User: What is the target, and where is its site? Here are the sequences.
Target: MKSHTTFMFLCFYFVMSGVFANEENNAIVVVANTQDRSIQLTRQQVRNLFMGGTVPFDLQAIALPPDNQTRVLFNTKVVGLTESRIQSYWAQMRFTGRKQAPKEADSESMVLKYLEKHEGSVGYLPASISIPDGLTVIYSIR
Starting nanobody: DVQLVESGGGLVQPGGSLRLSCAASESGVRFVEMAWYRQGPGEQRELVAVIVGGTTTAYADSVKGRFTISRDNAKNMVYLLMSNLRPEDTAVYYCNRNDERPWGQGTQVTVSS

Predicted starting complex, target first:
């Protein structure tokens, strides 16, 4: 009875673990390299950070490129603007002498590498990615 | 690190055309904006054109309708097509990503009859 029940729990556990891991692909985490590991941002503060607005911290954003699925989700869930409107916004900001758009890393792995090397940097990633211990999740959204 | 190399300048008559090129090396991080600047003799460097992403552009008023910025992300290249050139377009032209140092050597454009 115990050995049969234990086998059934192990098989059920493996199946459930696979299903839950796949369903996290749409969740997003915002991750920072900061000495203050207690920082948490609101959605509006994250939006401000990536759109050149003011936040009460000395942080610099790095983004994923326009074709990236996580970028599409971030624009929808956090920014609330289409890609073309974001690009037009930055083009006009450049000529008014305001801030410039965040740099783009080519991939999620390059975001992580950049974050690890640059204190004060902030990027967004799929929640399914393992976050190195030296980095802090400062915002998340499903 | 990323290196930016300008080319394609030269001597041209008023009304002529030139195409400038900017080659950027790759490091796994690329710039959303790429821009052309110019600096005439005794003048401060000024923004001429910007491209955001692949197709979103903006121009200084002095060059609208005459200059076209474009990019080829696969080749990591940025271009400036200059048409109907005027003597006041004479300058050293630079490309840059976000108005940060270092600047490249630039490419000289001279428009004279």
């Amino acid at each position: 009875m115990k050995s049969h029940t234990t086998f059934m729990f192990l098989c059920f556990y493996f199946v459930m673990s696979g299903v839950f891991a796949n369903e996290e692909n749409n969740a997003i985490v915002v991750v920072a390299n900061t000495q203050d590991r207690s920082i948490q941002l609101t959605r509006q503060q994250v939006r401000n950070l990536f759109m050149g607005g003011t936040v009460p911290f000395d942080l610099q954003a790095i983004a994923l490129p326009p074709d990236n699925q996580t970028r599409v989700l971030f624009n929808t869930k956090v920014v609330g603007l289409t890609e073309s409107r974001i690009q037009s916004y930055w083009a006009q900001m450049r000529f008014t002498g305001r801030k410039q758009a965040p740099k783009e890393a080519d991939s999620e792995s390059m975001v992580l590498k950049y974050l690890e090397k640059h204190e004060g940097s902030v990027g967004y990633l799929p929640a399914s990615i393992s976050i190195p211990d030296g980095l802090t999740v400062i915002y998340s959204i499903r | 690190d990323v290196q930016l190399v300008e080319s394609g300048g030269g001597l041209v008559q008023p009304g002529g055309s030139l195409r400038l090129s900017c080659a950027a090396s790759e490091s796994g991080v690329r710039f959303v904006e790429m821009a052309w600047y110019r600096q005439g003799p005794g003048e401060q460097r000024e923004l001429v054109a910007v491209i955001v992403g692949g197709t979103t552009t903006a121009y200084a008023d002095s060059v609208k309708g005459r200059f076209t910025i474009s990019r080829d992300n696969a080749k990591n290249m940025v271009y400036l097509l200059m048409s109907n050139l005027r003597p006041e377009d004479t300058a050293v032209y630079y490309c840059n990503r976000n108005d940060e140092r270092p600047w490249g050597q630039g490419t000289q454009v001279t428009v004279s009859s």

Model: It is a phosphate ABC transporter substrate-binding protein from Alteromonadaceae. The site includes helical residues such as A91 and R94 and a loop stretch from K99 to D106. Numbering is sequential along each chain, with no antibody scheme. Every structure and outcome here is a model's prediction, and none is measured.

User: The first step is V29->N in the binder's CDR1. What happens?

Model: The starting design has no reliable pose, so V29 has no known partners. The predicted effect is negative. The pose remains uncertain, leaving no contacts to explain why.

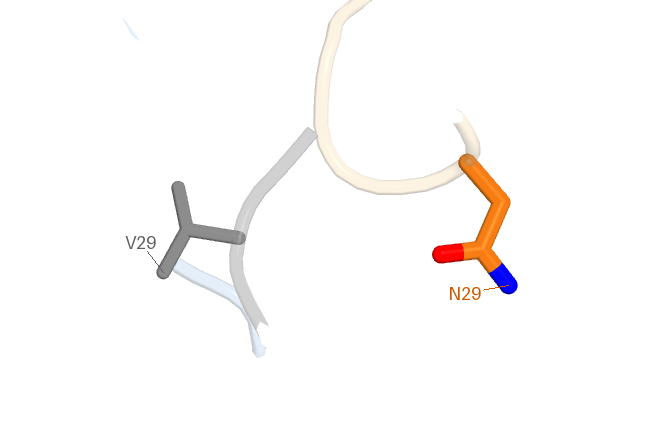
V29->N, with the old binder laid onto the new pose and no target residue near enough to draw; close-ups show old side chains gray, new ones orange and target residues blue. The close-ups each come from a single predicted structure, whose polar contacts are dashed; the text follows the consensus of the predictions, so the two can differ.

User: What about R30->V in CDR1 with D99->S in CDR3?

Model: Neither original residue has dependable contacts. Predicted binding is weaker. Two charges disappear, but with the pose still unsettled, neither mutation can be singled out.

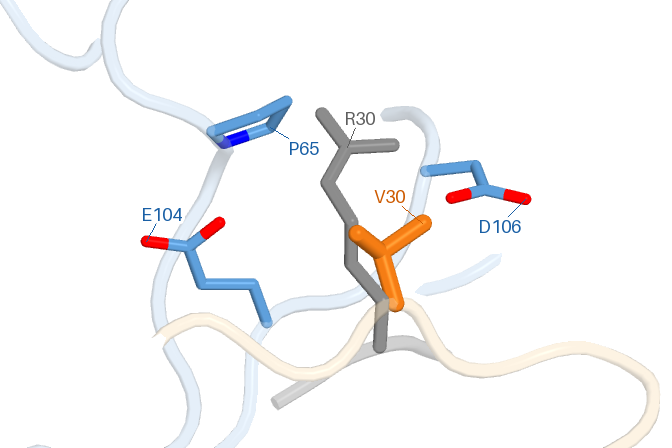
R30->V with target P65, E104 and D106.

User: And G53->R in CDR2?

Model: G53's partners are also unknown. The predicted effect is negative, with no trustworthy pose to suggest a cause. The start remains the best design so far.

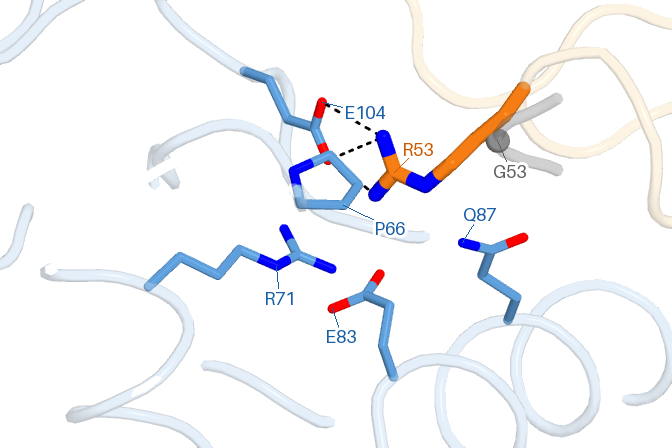
G53->R with target P66, R71, E83, Q87 and E104.

User: Next come V50->W and A58->T, both in CDR2.

Model: Neither old residue has an established contact. Predicted binding is stronger, and both mutations carry forward. A credible pose appears, with W50 against target A91 and R94, and T58 against R94. The broad ring may supply a nonpolar surface for that helix, though this step cannot divide the credit.

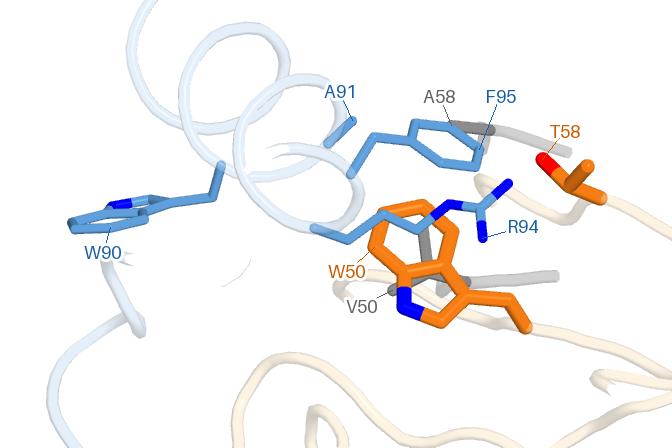
V50->W and A58->T with target W90, A91, R94 and F95.

User: What does W50->V do, with T58 kept?

Model: W50 rests on target A91 and R94. Restoring valine makes predicted binding weaker, and the pose becomes uncertain. T58 alone therefore seems insufficient in this background, and W50 stays.

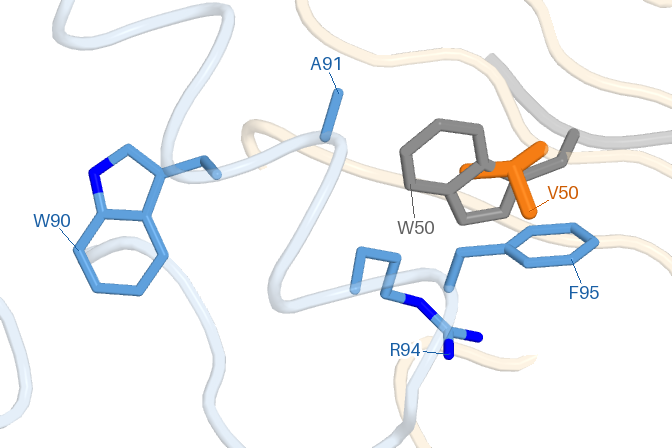
W50->V with target W90, A91, R94 and F95.

User: How about E33->A in CDR1?

Model: E33 lies against target Q100 and A101 and hydrogen-bonds to the A101 backbone. The predicted effect is strongly negative, leaving no reliable pose. Alanine's side chain cannot accept that hydrogen bond, so an anchor is probably lost.

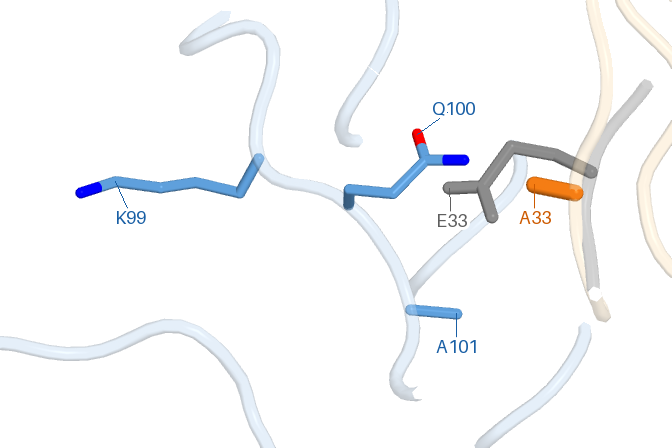
E33->A with target K99, Q100 and A101.

User: And its neighbor, V32->R?

Model: V32 nestles against target A101 and E104. Predicted binding is much weaker, and the model no longer settles on a pose. Arginine could in principle pair with E104, but it may be too long for this spot.

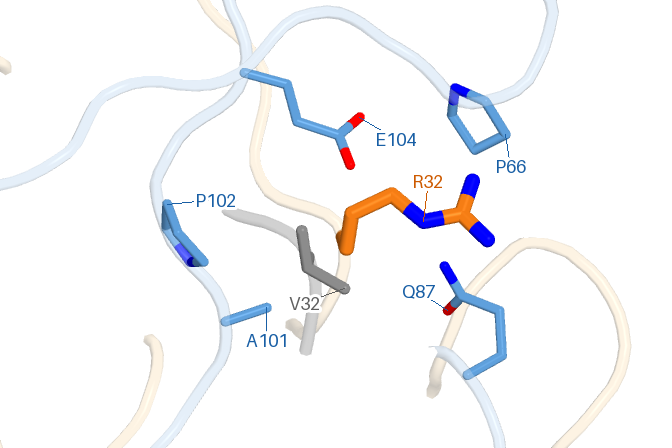
V32->R with target P66, Q87, A101, P102 and E104.

User: What of E26->D in CDR1 together with R97->K in CDR3?

Model: E26 only grazes target Y114 and H118, while R97 touches and hydrogen-bonds to target Q100. The pair has a large negative predicted effect, with no dependable pose. Both mutations preserve charge, so reach or hydrogen-bond geometry may matter, but their shares are unknown.

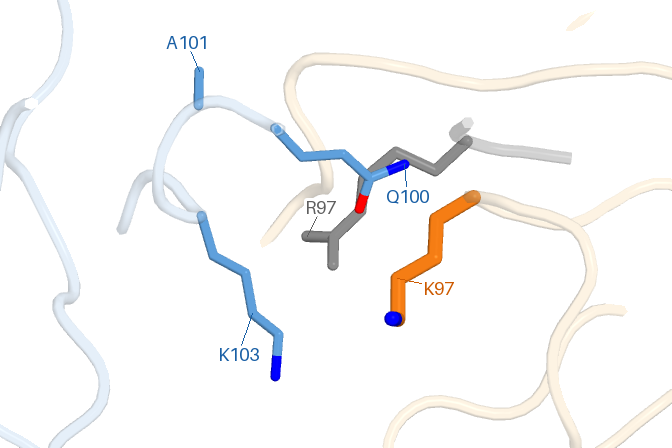
R97->K with target Q100, A101 and K103.

User: How does V32->T fare?

Model: It replaces the valine sitting on target A101 and E104. Predicted binding is far weaker, and the pose is unresolved. Threonine is about valine's size, so its hydroxyl may be unwelcome where a methyl group sat.

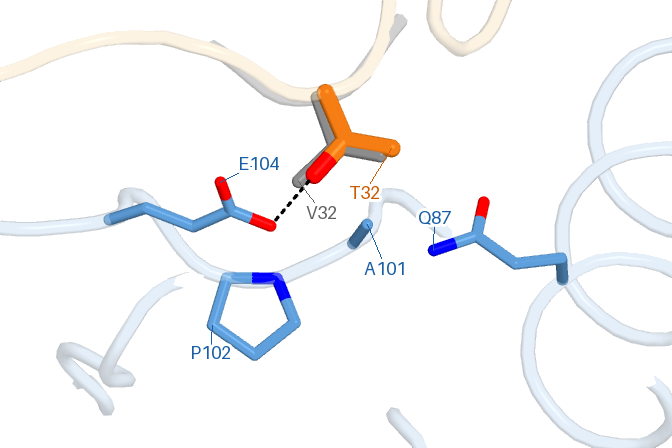
V32->T with target Q87, A101, P102 and E104.

User: And R30->K?

Model: R30 forms a salt bridge with target D106 and a backbone-to-backbone hydrogen bond with E104. The predicted effect is sharply negative, and no firm pose remains. Lysine keeps the charge, so arginine's reach and flat, multi-donor tip are probably what suit this acidic patch.

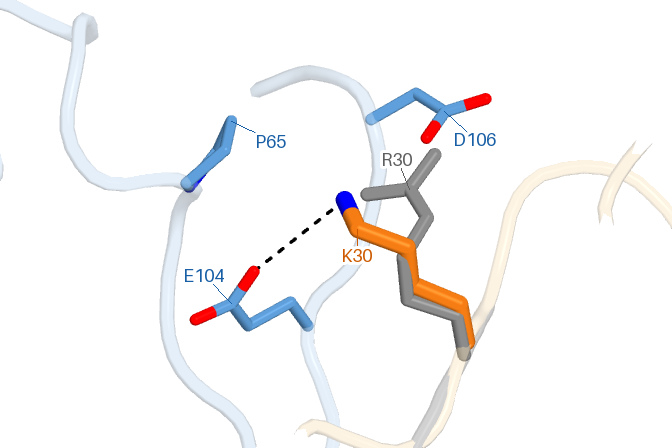
R30->K with target P65, E104 and D106.

User: What about T56->F in CDR2?

Model: T56 touches target A91. Predicted binding is stronger, making this the best design so far. F56 covers target Q87 and S88 as well as A91, so the ring likely buries more of the helix surface.

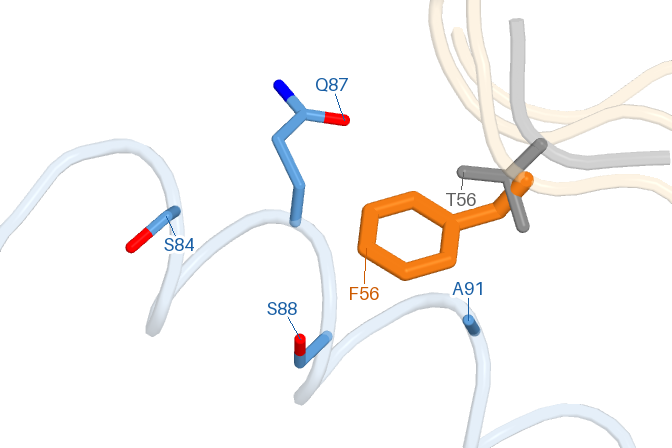
T56->F with target S84, Q87, S88 and A91.

User: With F56 in place, what does V32->I do?

Model: V32 still contacts target A101 and E104. Predicted binding becomes much weaker, without a credible pose. Isoleucine adds only one carbon. Taken with arginine and threonine, this suggests a tight space that needs both valine's size and its nonpolar character.

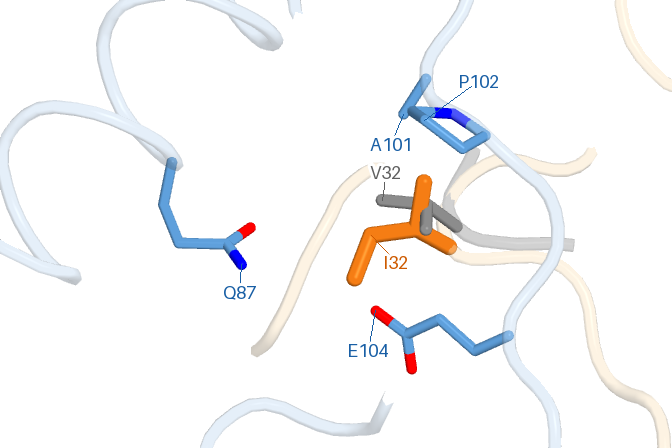
V32->I with target Q87, A101, P102 and E104.

User: And F31->E in CDR1?

Model: F31 leans on target K103. The predicted effect is negative. E31 keeps that contact and adds a salt bridge, but binder R97 and R101 now lie near the like-charged K103, and binder E33 loses its packing against target A101. Those costs may outweigh the new ion pair, so F31 stays.

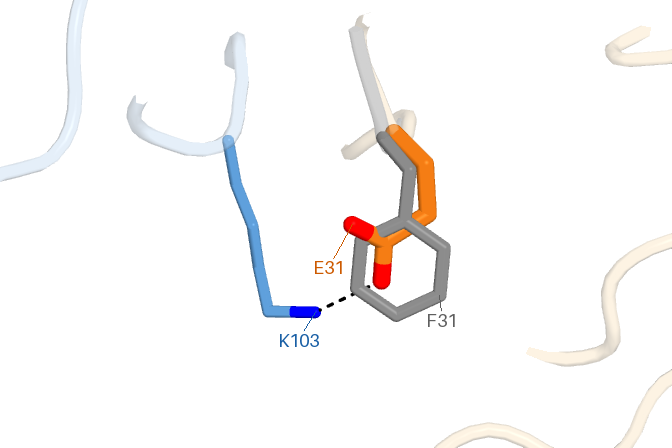
F31->E with target K103.

User: What happens with G54->T in CDR2 and N98->D in CDR3?

Model: G54 has no consistent target contact, and N98 rests against target Q100. Together they give stronger predicted binding, and both are kept. T54 likewise has no regular partner. D98 hydrogen-bonds to Q100, while binder E100 loses its hydrogen bond to that residue. Aspartate may be the better-placed acceptor, but neither mutation is tested alone.

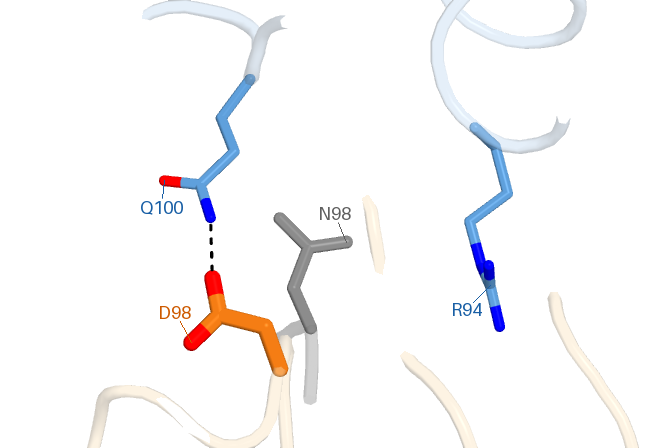
N98->D with target R94 and Q100.

User: What does W50->V do in this background?

Model: Here W50 touches only target R94. The predicted effect is positive, so this becomes the best design so far. V50 retains the R94 contact, and binder E33 and V52 now touch R94 too. Perhaps tryptophan helps while the interface has little other support, but with F56, T54 and D98 present, a smaller residue lets its neighbors close in.

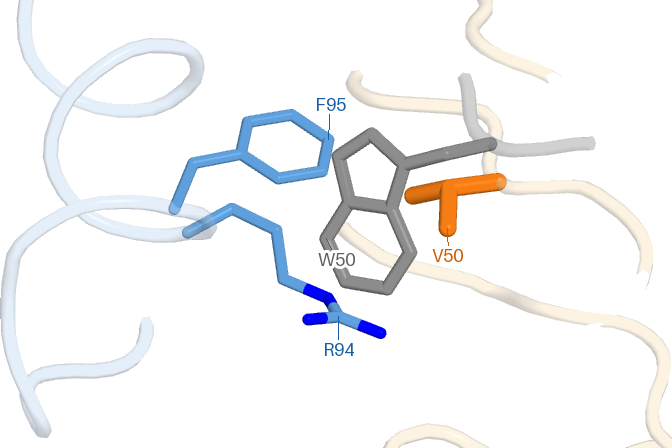
W50->V with target R94 and F95.

User: And G28->M in CDR1 with T58->N in CDR2?

Model: G28 makes a backbone-to-backbone hydrogen bond with target D106, and T58 just brushes target F95. Predicted binding is far weaker. The pose shifts: N58 hydrogen-bonds to the target's A91 backbone and touches F95, binder L47 meets R94 and F95, and binder E33 forms a salt bridge with R94. However, M28 has no lasting contact, and binder V29 loses target K103, M110 and Y114. Gains on the helix seem not to repay CDR1's losses, though either mutation could be responsible.

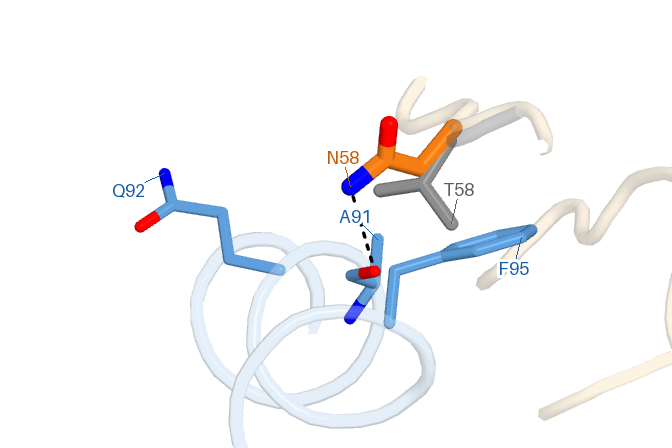
T58->N with target A91, Q92 and F95, the old binder laid onto the new pose.

User: Which design is best overall?

Model: The one carrying G54->T, T56->F, A58->T and N98->D, with valine restored at position 50. Its predicted binding is much stronger than the start's, and its modelled interface is confident.
Final sequence: DVQLVESGGGLVQPGGSLRLSCAASESGVRFVEMAWYRQGPGEQRELVAVIVGTTFTTYADSVKGRFTISRDNAKNMVYLLMSNLRPEDTAVYYCNRDDERPWGQGTQVTVSS

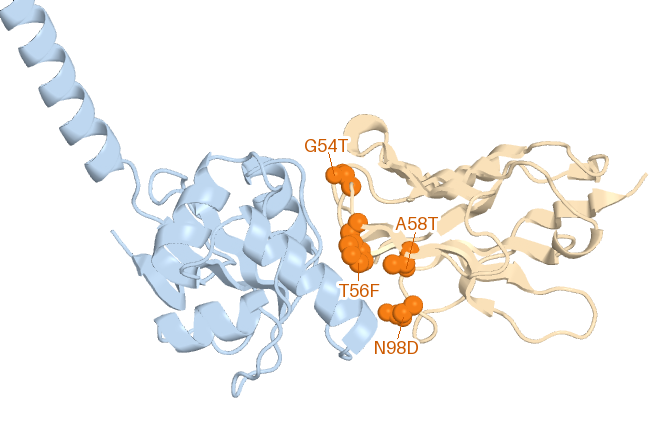
The final complex, with the target pale blue, the binder pale orange and side chains that differ from the start as orange spheres.

User: So what does this target want from a binder?

Model: The predictions favor a CDR1 closely fitted to the target's Q100 to D106 loop. Binder G28 and R30 make backbone hydrogen bonds to it, and R30 pairs with the acidic E104 and D106. Nonpolar V29 sits among target I62, K103, A105, M110 and Y114. The binder's aromatic F31 covers K103, its compact V32 fits against A101 and E104, and its E33 accepts a hydrogen bond from the A101 backbone.

On the target's W90 to R94 helix, they favor nonpolar CDR2 side chains: V52, an aromatic ring at 56, and valine at 50 once the other mutations are present. In CDR3, they favor R97 against target Q100, with a hydrogen-bond acceptor such as D98 beside it.

They disfavor lysine at binder position 30, alanine at 33, larger or polar residues at 32, and added polar contacts that come at the expense of CDR1's fit.